Researcher: The target is the putative 60S ribosomal protein L23A from Entamoeba invadens IP1.

Target sequence: MAGKKVTSTHFRCAPTKKQPKSPKYARCIKSNRIKLDEFAVIKFPLSTETALKMIEDHNTIVFLCDQRANKATIKRAVEKRYQTKVVKINTLVRLDGLKKAFVRLAPNVEAMEVATKIGLF

Starting nanobody: QVQLQESGGGLVQAGGSLRLSCAVSGISSPIAAGYWYRQAPGKQRELVAIIFKSGRTYYADSAKGRFTISRDNTKNTVYLQMDNLKPEDTAVYYCNALYRDEHYWGQGTQVTVSS

Structure prediction before any mutation:
């Protein structure tokens, strides 16, 4: 009976059912994940030709960030660390495993001034 | 190899003017950005001005209204015109160029403004 190759999964039911608490423990894990603070989230700003063009043309500062940081985390970290307002973030993951974040600032904030304040120049 | 050579520094009376030059050699395309920094004795180096490939400029607050950065891509040279000089402008002025994602520094030129 082909069912016997599937029936051996019944011994897994008890461990699987014990796992219902995992979603609630995952919420506790979420709390520990929040300890990824602004110093660990943002590595440093980039000063490449492309990054400078983004500052000049798009009011956008390019940062290297921790791969684990999402857009919301990066936004909060930048706003807190540099005392500025972020409108939009686009991200990509580089081949070396770091996350490049294109952080667009509010129109009333000049990215050039912020970049100077953070020491990019 | 890429090299930067500053010139045009020297001694000038307060209220006078100087024009600094930074000649960039060893490049096959225009620099992406040119920078002037200065460092007074006992102080940290500070940004003075930036000029981008587009021609857009940025000035530190201490330089606004008195200093003008410019560039000549045919001569691969970055300039800093300094007008209405004050004794507090006394410093070693350094050129920096961004070329192919690398920053290159000059050796610096002394500017001394006497009262």
């Amino acid at each position: 009976m082909a069912g016997k190759k599937v029936t051996s999964t019944h011994f897994r039911c008890a461990p699987t059912k014990k796992q219902p608490k995992s979603p609630k423990y995952a919420r506790c894990i979420k709390s520990n994940r929040i300890k990824l603070d602004e110093f660990a989230v943002i590595k440093f700003p980039l000063s490449t030709e492309t990054a400078l063009k983004m500052i000049e043309d798009h009011n956008t500062i390019v940062f290297l960030c921790d791969q684990r940081a999402n857009k919301a985390t990066i936004k909060r970290a930048v706003e807190k660390r540099y005392q500025t307002k972020v409108v939009k973030i686009n991200t990509l993951v580089r081949l070396d495993g770091l996350k490049k974040a294109f952080v667009r600032l509010a129109p009333n904030v000049e990215a050039m001034e912020v970049a100077t304040k953070i020491g990019l120049f | 190899q890429v090299q930067l050579q500053e010139s045009g520094g020297g001694l000038v009376q307060a209220g006078g003017s100087l024009r600094l030059s930074c000649a960039v050699s060893g490049i096959s395309s225009p620099i992406a950005a040119g920078y002037w920094y200065r460092q007074a004795p006992g102080k940290q180096r500070e940004l003075v001005a930036i000029i981008f490939k587009s021609g857009r400029t940025y000035y530190a607050d201490s330089a606004k209204g008195r200093f003008t950065i410019s560039r000549d891509n045919t001569k691969n040279t970055v300039y800093l015109q300094m007008d209405n000089l004050k004794p507090e402008d006394t410093a070693v002025y350094y050129c920096n160029a961004l070329y192919r994602d690398e920053h290159y520094w000059g050796q610096g030129t002394q500017v001394t403004v006497s009262s």

All structures and binding outcomes here are computed, and none has experimental support.

Numbering each chain sequentially, what does Y58N in the binder's CDR2 do?

Modeller: It is predicted to strengthen binding. Tyr58 lies against the target's Met112 and Thr116 and hydrogen-bonds to Glu113. The smaller asparagine keeps the Met112 contact and hydrogen-bonds to Thr116 instead. Nearby, the binder's Phe52 reaches the target's Phe121, Arg56 reaches Met112, and Tyr37 gains a hydrogen bond to the Phe121 backbone. Removing the ring may let these neighbours settle closer. This mutant becomes the parent sequence.

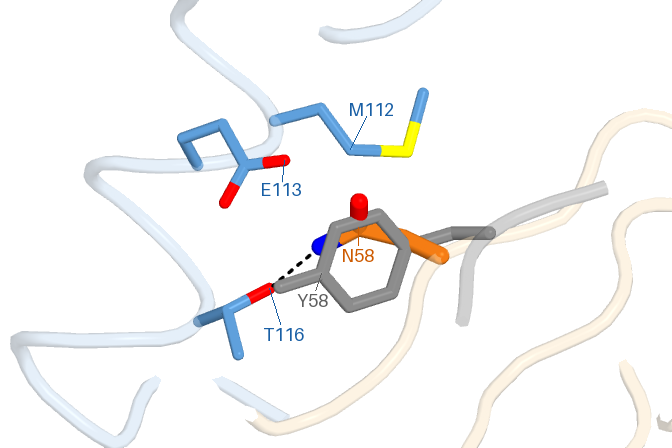
Y58N beside Met112, Glu113 and Thr116, with the old side chain gray, the new one orange and target residues blue. Only one of the repeated predictions is pictured each time, with dashes for its possible hydrogen bonds; the text counts only contacts that most of the models share.

Researcher: What about S54R, in the same loop?

Modeller: Predicted affinity increases. Ser54 offers a hydrogen bond to the target's Glu56. Arginine lies along Glu56 and Asp57 and forms a salt bridge with Asp57, so a long, positive side chain seems to suit this acidic pair. The backbones of binder residues 54, 55 and 56 now all hydrogen-bond to Glu56, although the bonds from Tyr37 to the target's Phe121 and from His103 to its Ser47 disappear. S54R joins Y58N in the parent sequence.

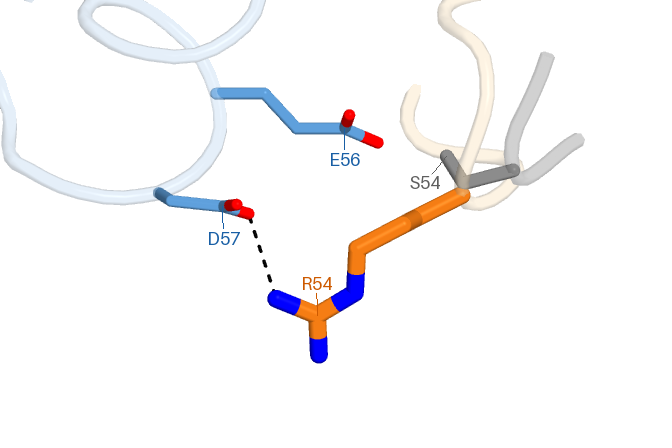
S54R with the target's Glu56 and Asp57.

Researcher: How does K53R fare next door?

Modeller: Computed binding is essentially unchanged. Lys53 only grazes the target's Glu56, and arginine grazes both Glu49 and Glu56. The charge is the same and neither makes a firm contact, so Lys53 stays.

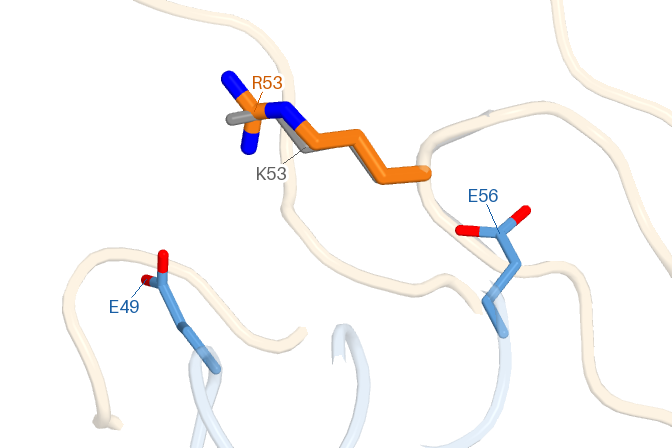
K53R near the target's Glu49 and Glu56.

Researcher: And R56T, further along CDR2?

Modeller: That mutant is inferior by the score. Threonine still touches the target's Glu56 and Met112 and hydrogen-bonds to Glu56. Being short and neutral, however, it cannot replace the arginine's salt bridge with Glu110, and the binder's Gly55 also loses its backbone bond to Glu56. Either loss could contribute. Arg56 is retained.

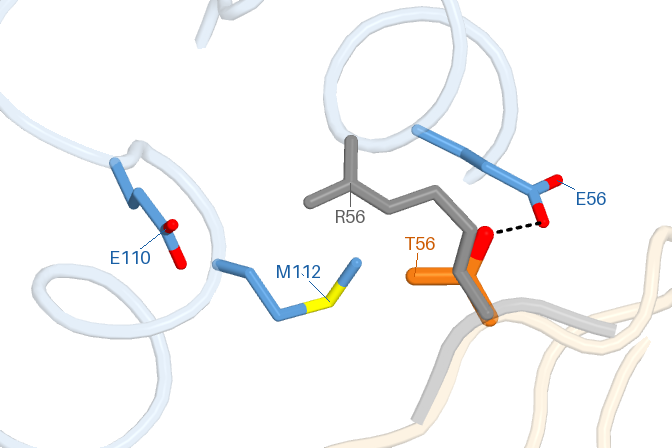
R56T among the target's Glu56, Glu110 and Met112.

Researcher: Turning to CDR3, what happens with D101P?

Modeller: It is predicted to destabilize the complex severely. Asp101 rests against the target's Thr48 and Glu49 and makes two hydrogen bonds, one from its backbone to Glu49 and one from its side chain to the Glu49 backbone. The mutant cannot be placed on the target with confidence, so its contacts are unknown. Proline has neither a backbone NH nor a polar side chain, which plausibly rules out both bonds. The aspartate stays.

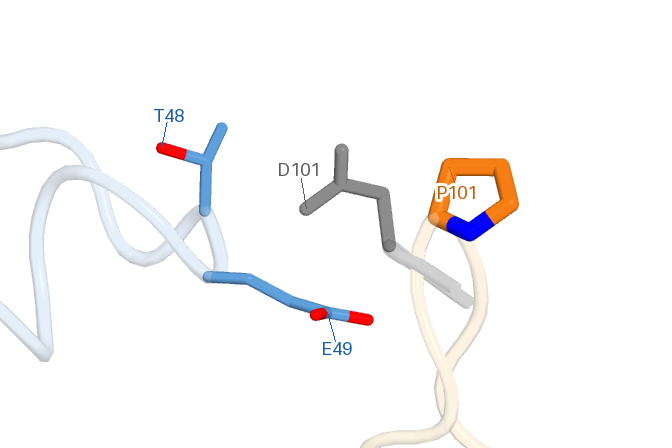
D101P laid onto the earlier design's pose, beside the target's Thr48 and Glu49.

Researcher: What is the outcome of F52L in CDR2?

Modeller: Computed binding goes up. The binder's Phe52 touches the target's Leu52, Ile55, Glu56, Met112 and Phe121, a largely hydrophobic patch. Leucine keeps only Leu52, Glu56 and Met112, while the binder's Ile50 gains contact with Met112 and its Arg56 loses a bond to the Glu56 backbone. A smaller, branched side chain may fit more comfortably even though it touches less. The parent sequence is now Y58N+S54R+F52L.

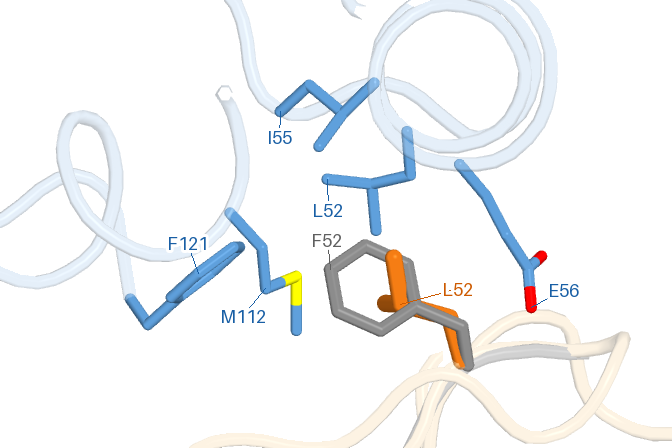
F52L with the target's Leu52, Ile55, Glu56, Met112 and Phe121.

Researcher: What does K53R do on this new background?

Modeller: Predicted affinity again holds steady. Lysine and arginine each just brush the target's Glu56, so the exchange alters little at the interface and is not adopted.

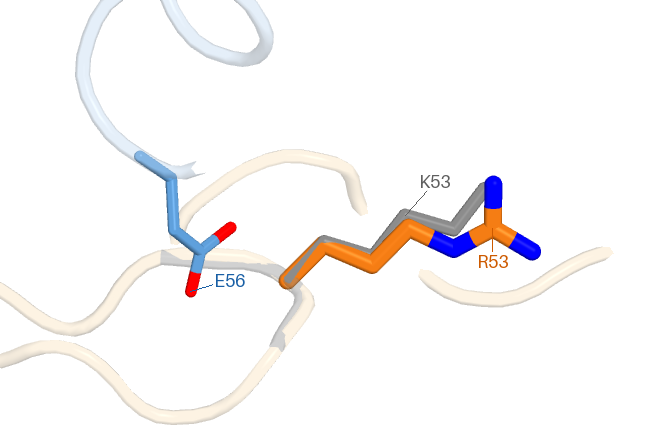
K53R near the target's Glu56.

Researcher: And N58Y, which restores the original tyrosine?

Modeller: Computed binding goes down sharply. Tyrosine touches the target's Met112, but it loses the bond to Thr116 without recovering the one to Glu113. The binder's Leu52 parts from the target's Leu52, and Arg54 and Gly55 lose their backbone bonds to Glu56. New links from Lys53 to the target's Glu49 and from His103 to its Ser47 do not compensate. The bulky ring seems to unseat CDR2, so Asn58 remains.

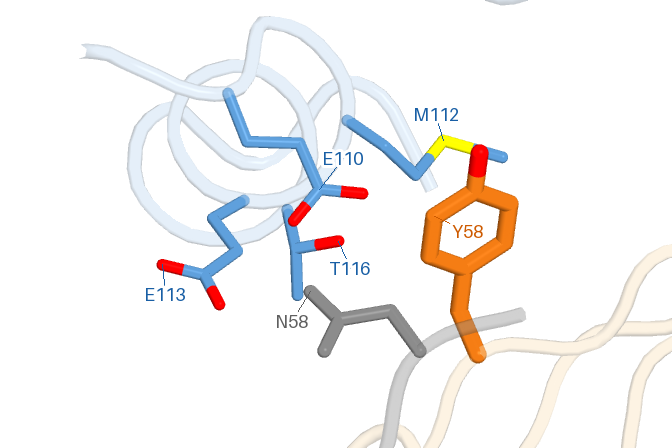
N58Y with the target's Glu110, Met112, Glu113 and Thr116.

Researcher: Does E102D in CDR3 make a difference?

Modeller: The mutant is comparable by the score. It shortens the side chain and keeps the charge, and neither residue is in lasting contact with the target. The parent sequence keeps Glu102.

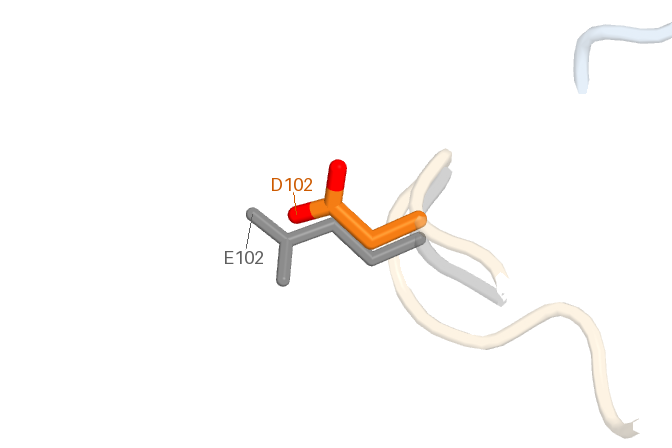
E102D, with no target residue close enough to be drawn.

Researcher: What about A32K in CDR1?

Modeller: It is predicted to weaken binding greatly. Ala32 sits against the target's Glu49, and with lysine no reliable bound arrangement emerges. A positive charge beside a glutamate looks attractive, but a spot that accommodates a methyl group may have no room for a long chain. Without a trustworthy structure that is only an inference. Ala32 stays.

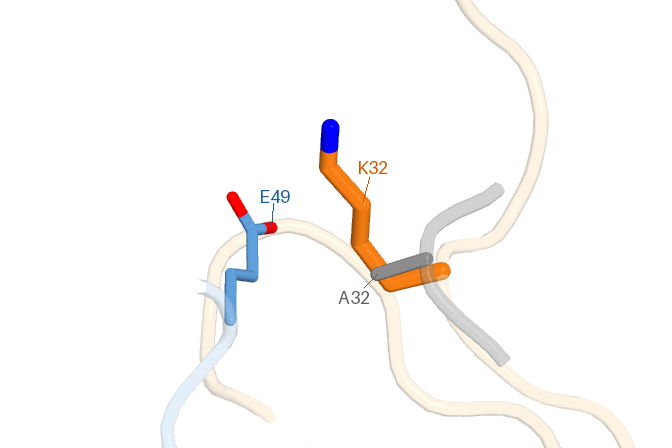
A32K beside the target's Glu49.

Researcher: How does G55P in CDR2 compare?

Modeller: Computed binding stays about level. Gly55 hydrogen-bonds through its backbone to the target's Glu56, whereas proline cannot donate that bond and hardly meets the glutamate. The bond appears dispensable here, or perhaps a stiffer loop offsets its loss. Glycine is kept.

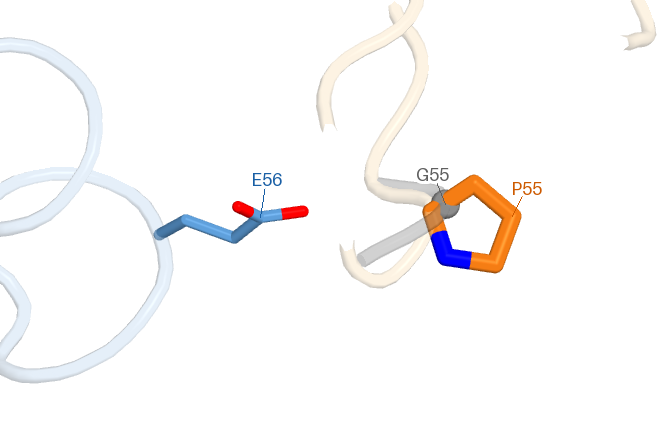
G55P next to the target's Glu56.

Researcher: And Y35T, back in CDR1?

Modeller: Predicted affinity decreases. Tyr35 lies against the target's Phe121, and the much shorter threonine makes no consistent contact. The two Leu52 residues also separate, the binder's Lys64 loses a salt bridge with the target's Glu113, and Asp101 loses its backbone bond to Glu49. The tyrosine may help seat the whole interface, and it remains.

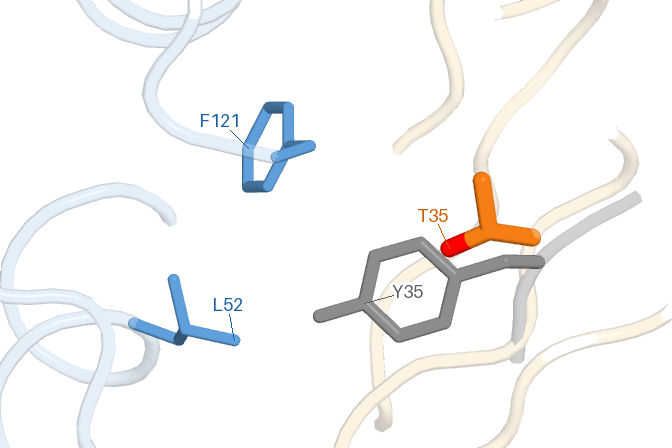
Y35T with the target's Leu52 and Phe121.

Researcher: What does D101S do in CDR3?

Modeller: This mutation is predicted to destabilize the complex. Serine removes a negative charge near the target's Glu49, which might seem helpful. Yet it scarcely reaches Glu49, and both hydrogen bonds and the Thr48 contact are gone. Those interactions appear to outweigh any repulsion, so Asp101 is retained.

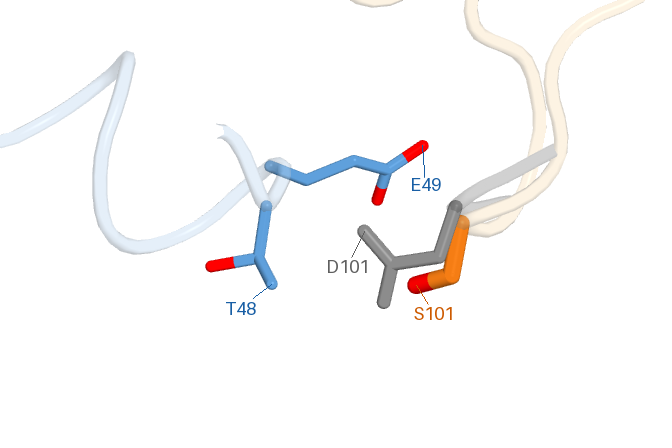
D101S beside the target's Thr48 and Glu49.

Researcher: How about G55M in CDR2?

Modeller: Computed binding goes down. Methionine preserves the backbone bond to the target's Glu56 and adds no contact, so the contacts do not explain the drop. Since proline is tolerated, glycine itself is not essential, but it stays in the parent sequence.

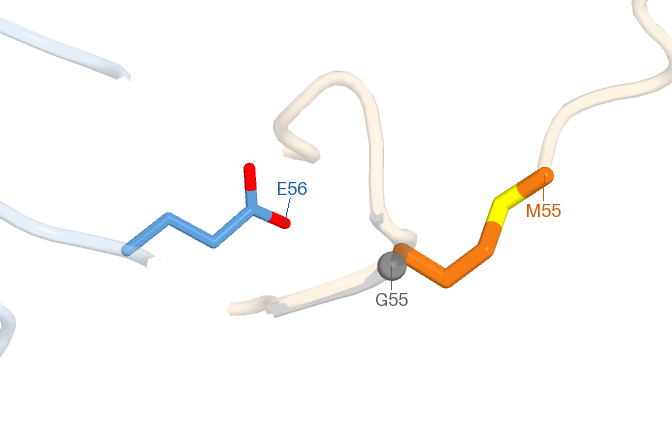
G55M next to the target's Glu56.

Researcher: What follows from Y35F, which removes only a hydroxyl in CDR1?

Modeller: The mutant is inferior by the score. Phenylalanine rests on the target's Phe121 just as tyrosine does, leaving no visible cause. Both threonine and phenylalanine fall short, which suggests that the ring and its hydroxyl are needed together. Tyr35 is kept.

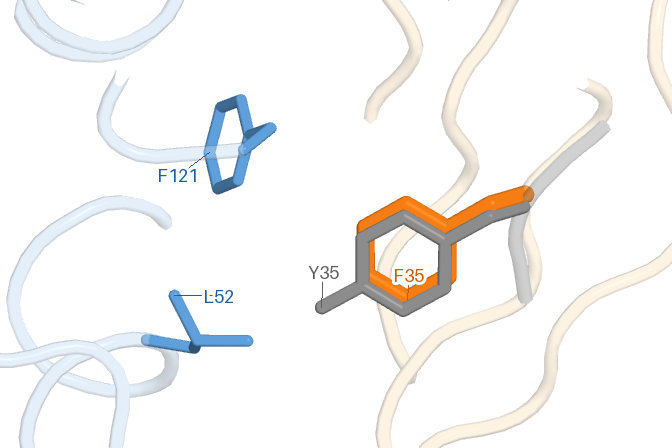
Y35F with the target's Leu52 and Phe121.

Researcher: And Y59D, at the end of CDR2?

Modeller: Predicted affinity is much the same. Both residues only skim the target's Thr116. The salt bridge between the binder's Lys64 and the target's Glu113 disappears at no evident cost, so it is probably a minor contributor. The mutation is not carried forward.

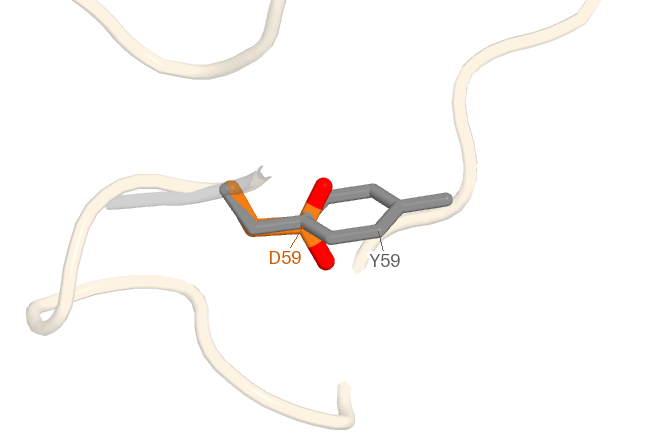
Y59D, with no target residue near enough to be drawn.

Researcher: What does Y99I in CDR3 bring?

Modeller: It is predicted to leave binding about as it is. Tyrosine and isoleucine both make only glancing contact with the target's Glu49, so the interface seems to make little use of the ring. Tyr99 remains.

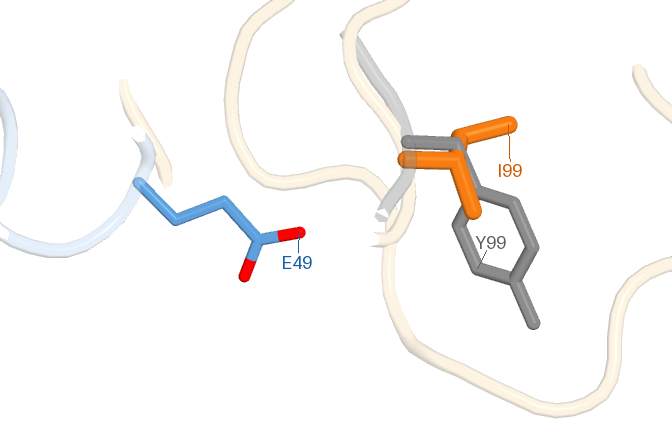
Y99I near the target's Glu49.

Researcher: How does D101Y turn out in that loop?

Modeller: Predicted affinity decreases steeply. Tyrosine holds none of the aspartate's contacts with the target's Thr48 and Glu49. The binder's Leu98 also loses touch with Glu49, and Arg100 loses its backbone bond to it. Lys53 gains a salt bridge to Glu49, but that is not enough. Like proline and serine, tyrosine seems unable to reproduce the way aspartate anchors CDR3, so Asp101 stays.

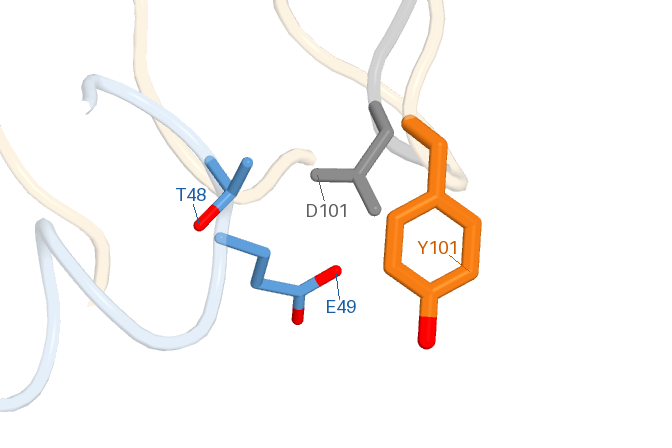
D101Y beside the target's Thr48 and Glu49.

Researcher: And L98H, also in CDR3?

Modeller: The mutant is on a par by the score. Leu98 touches the target's Glu49 and Leu52, while histidine touches Thr48 and Leu52, and the binder's Asp101 loses its backbone bond to Glu49. Keeping the Leu52 contact may be sufficient at this position. The parent sequence is unchanged.

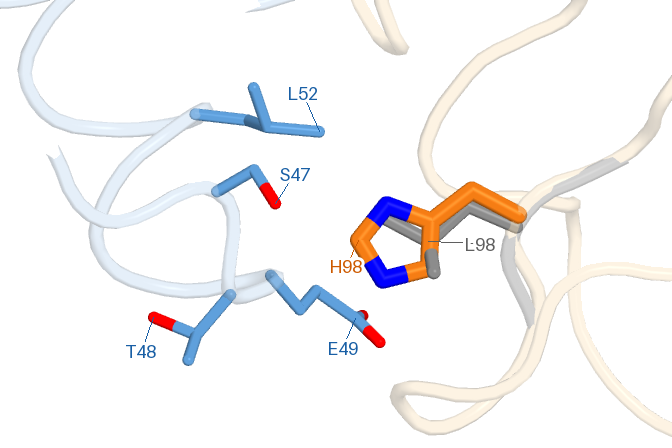
L98H with the target's Ser47, Thr48, Glu49 and Leu52.

Researcher: Which design is best overall?

Modeller: Y58N+S54R+F52L, with all three mutations in CDR2. It is far superior to the starting nanobody by the score, and its interface is predicted with confidence.

Final sequence: QVQLQESGGGLVQAGGSLRLSCAVSGISSPIAAGYWYRQAPGKQRELVAIILKRGRTNYADSAKGRFTISRDNTKNTVYLQMDNLKPEDTAVYYCNALYRDEHYWGQGTQVTVSS

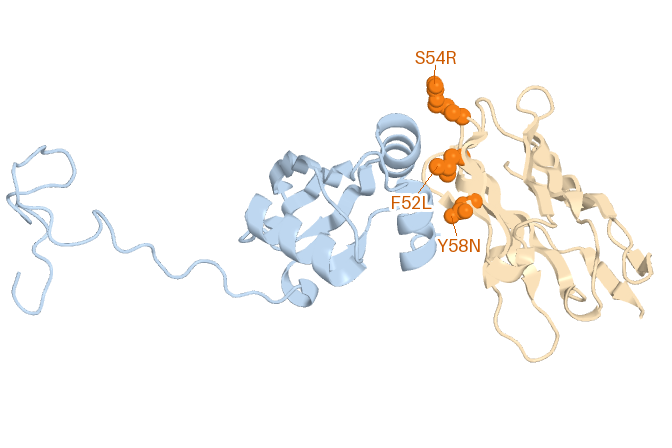
The whole final complex, with the target pale blue, the binder pale orange and the side chains that differ from the start as orange spheres.

Researcher: What does this target want from a binder?

Modeller: The predictions favor a close fit to the hydrophobic patch formed by the target's Leu52, Met112 and Phe121, with polar contacts around it. On the binder, that means leucine rather than phenylalanine at 52, supported by Ile50, and tyrosine at 35 against Phe121. At 58 they favor a compact, polar asparagine that can hydrogen-bond to the target's Thr116.

For the target's acidic Glu56 and Asp57, they favor arginine at binder position 54, which pairs with Asp57 while the CDR2 backbone bonds to Glu56. Arginine is also preferred to threonine at 56, although its bridge to Glu110 is absent from the final model. Around the target's Thr48 and Glu49, they favor a small alanine at 32 and aspartate at 101, whose hydrogen bonds seem to matter more than the clash of charges.

Binder positions 53, 59, 98, 99 and 102 tolerate the substitutions tried, without gain. The predictions argue most strongly against tyrosine at 58, lysine at 32, and proline or tyrosine at 101. They also disfavor serine at 101, methionine at 55, and threonine or phenylalanine at 35.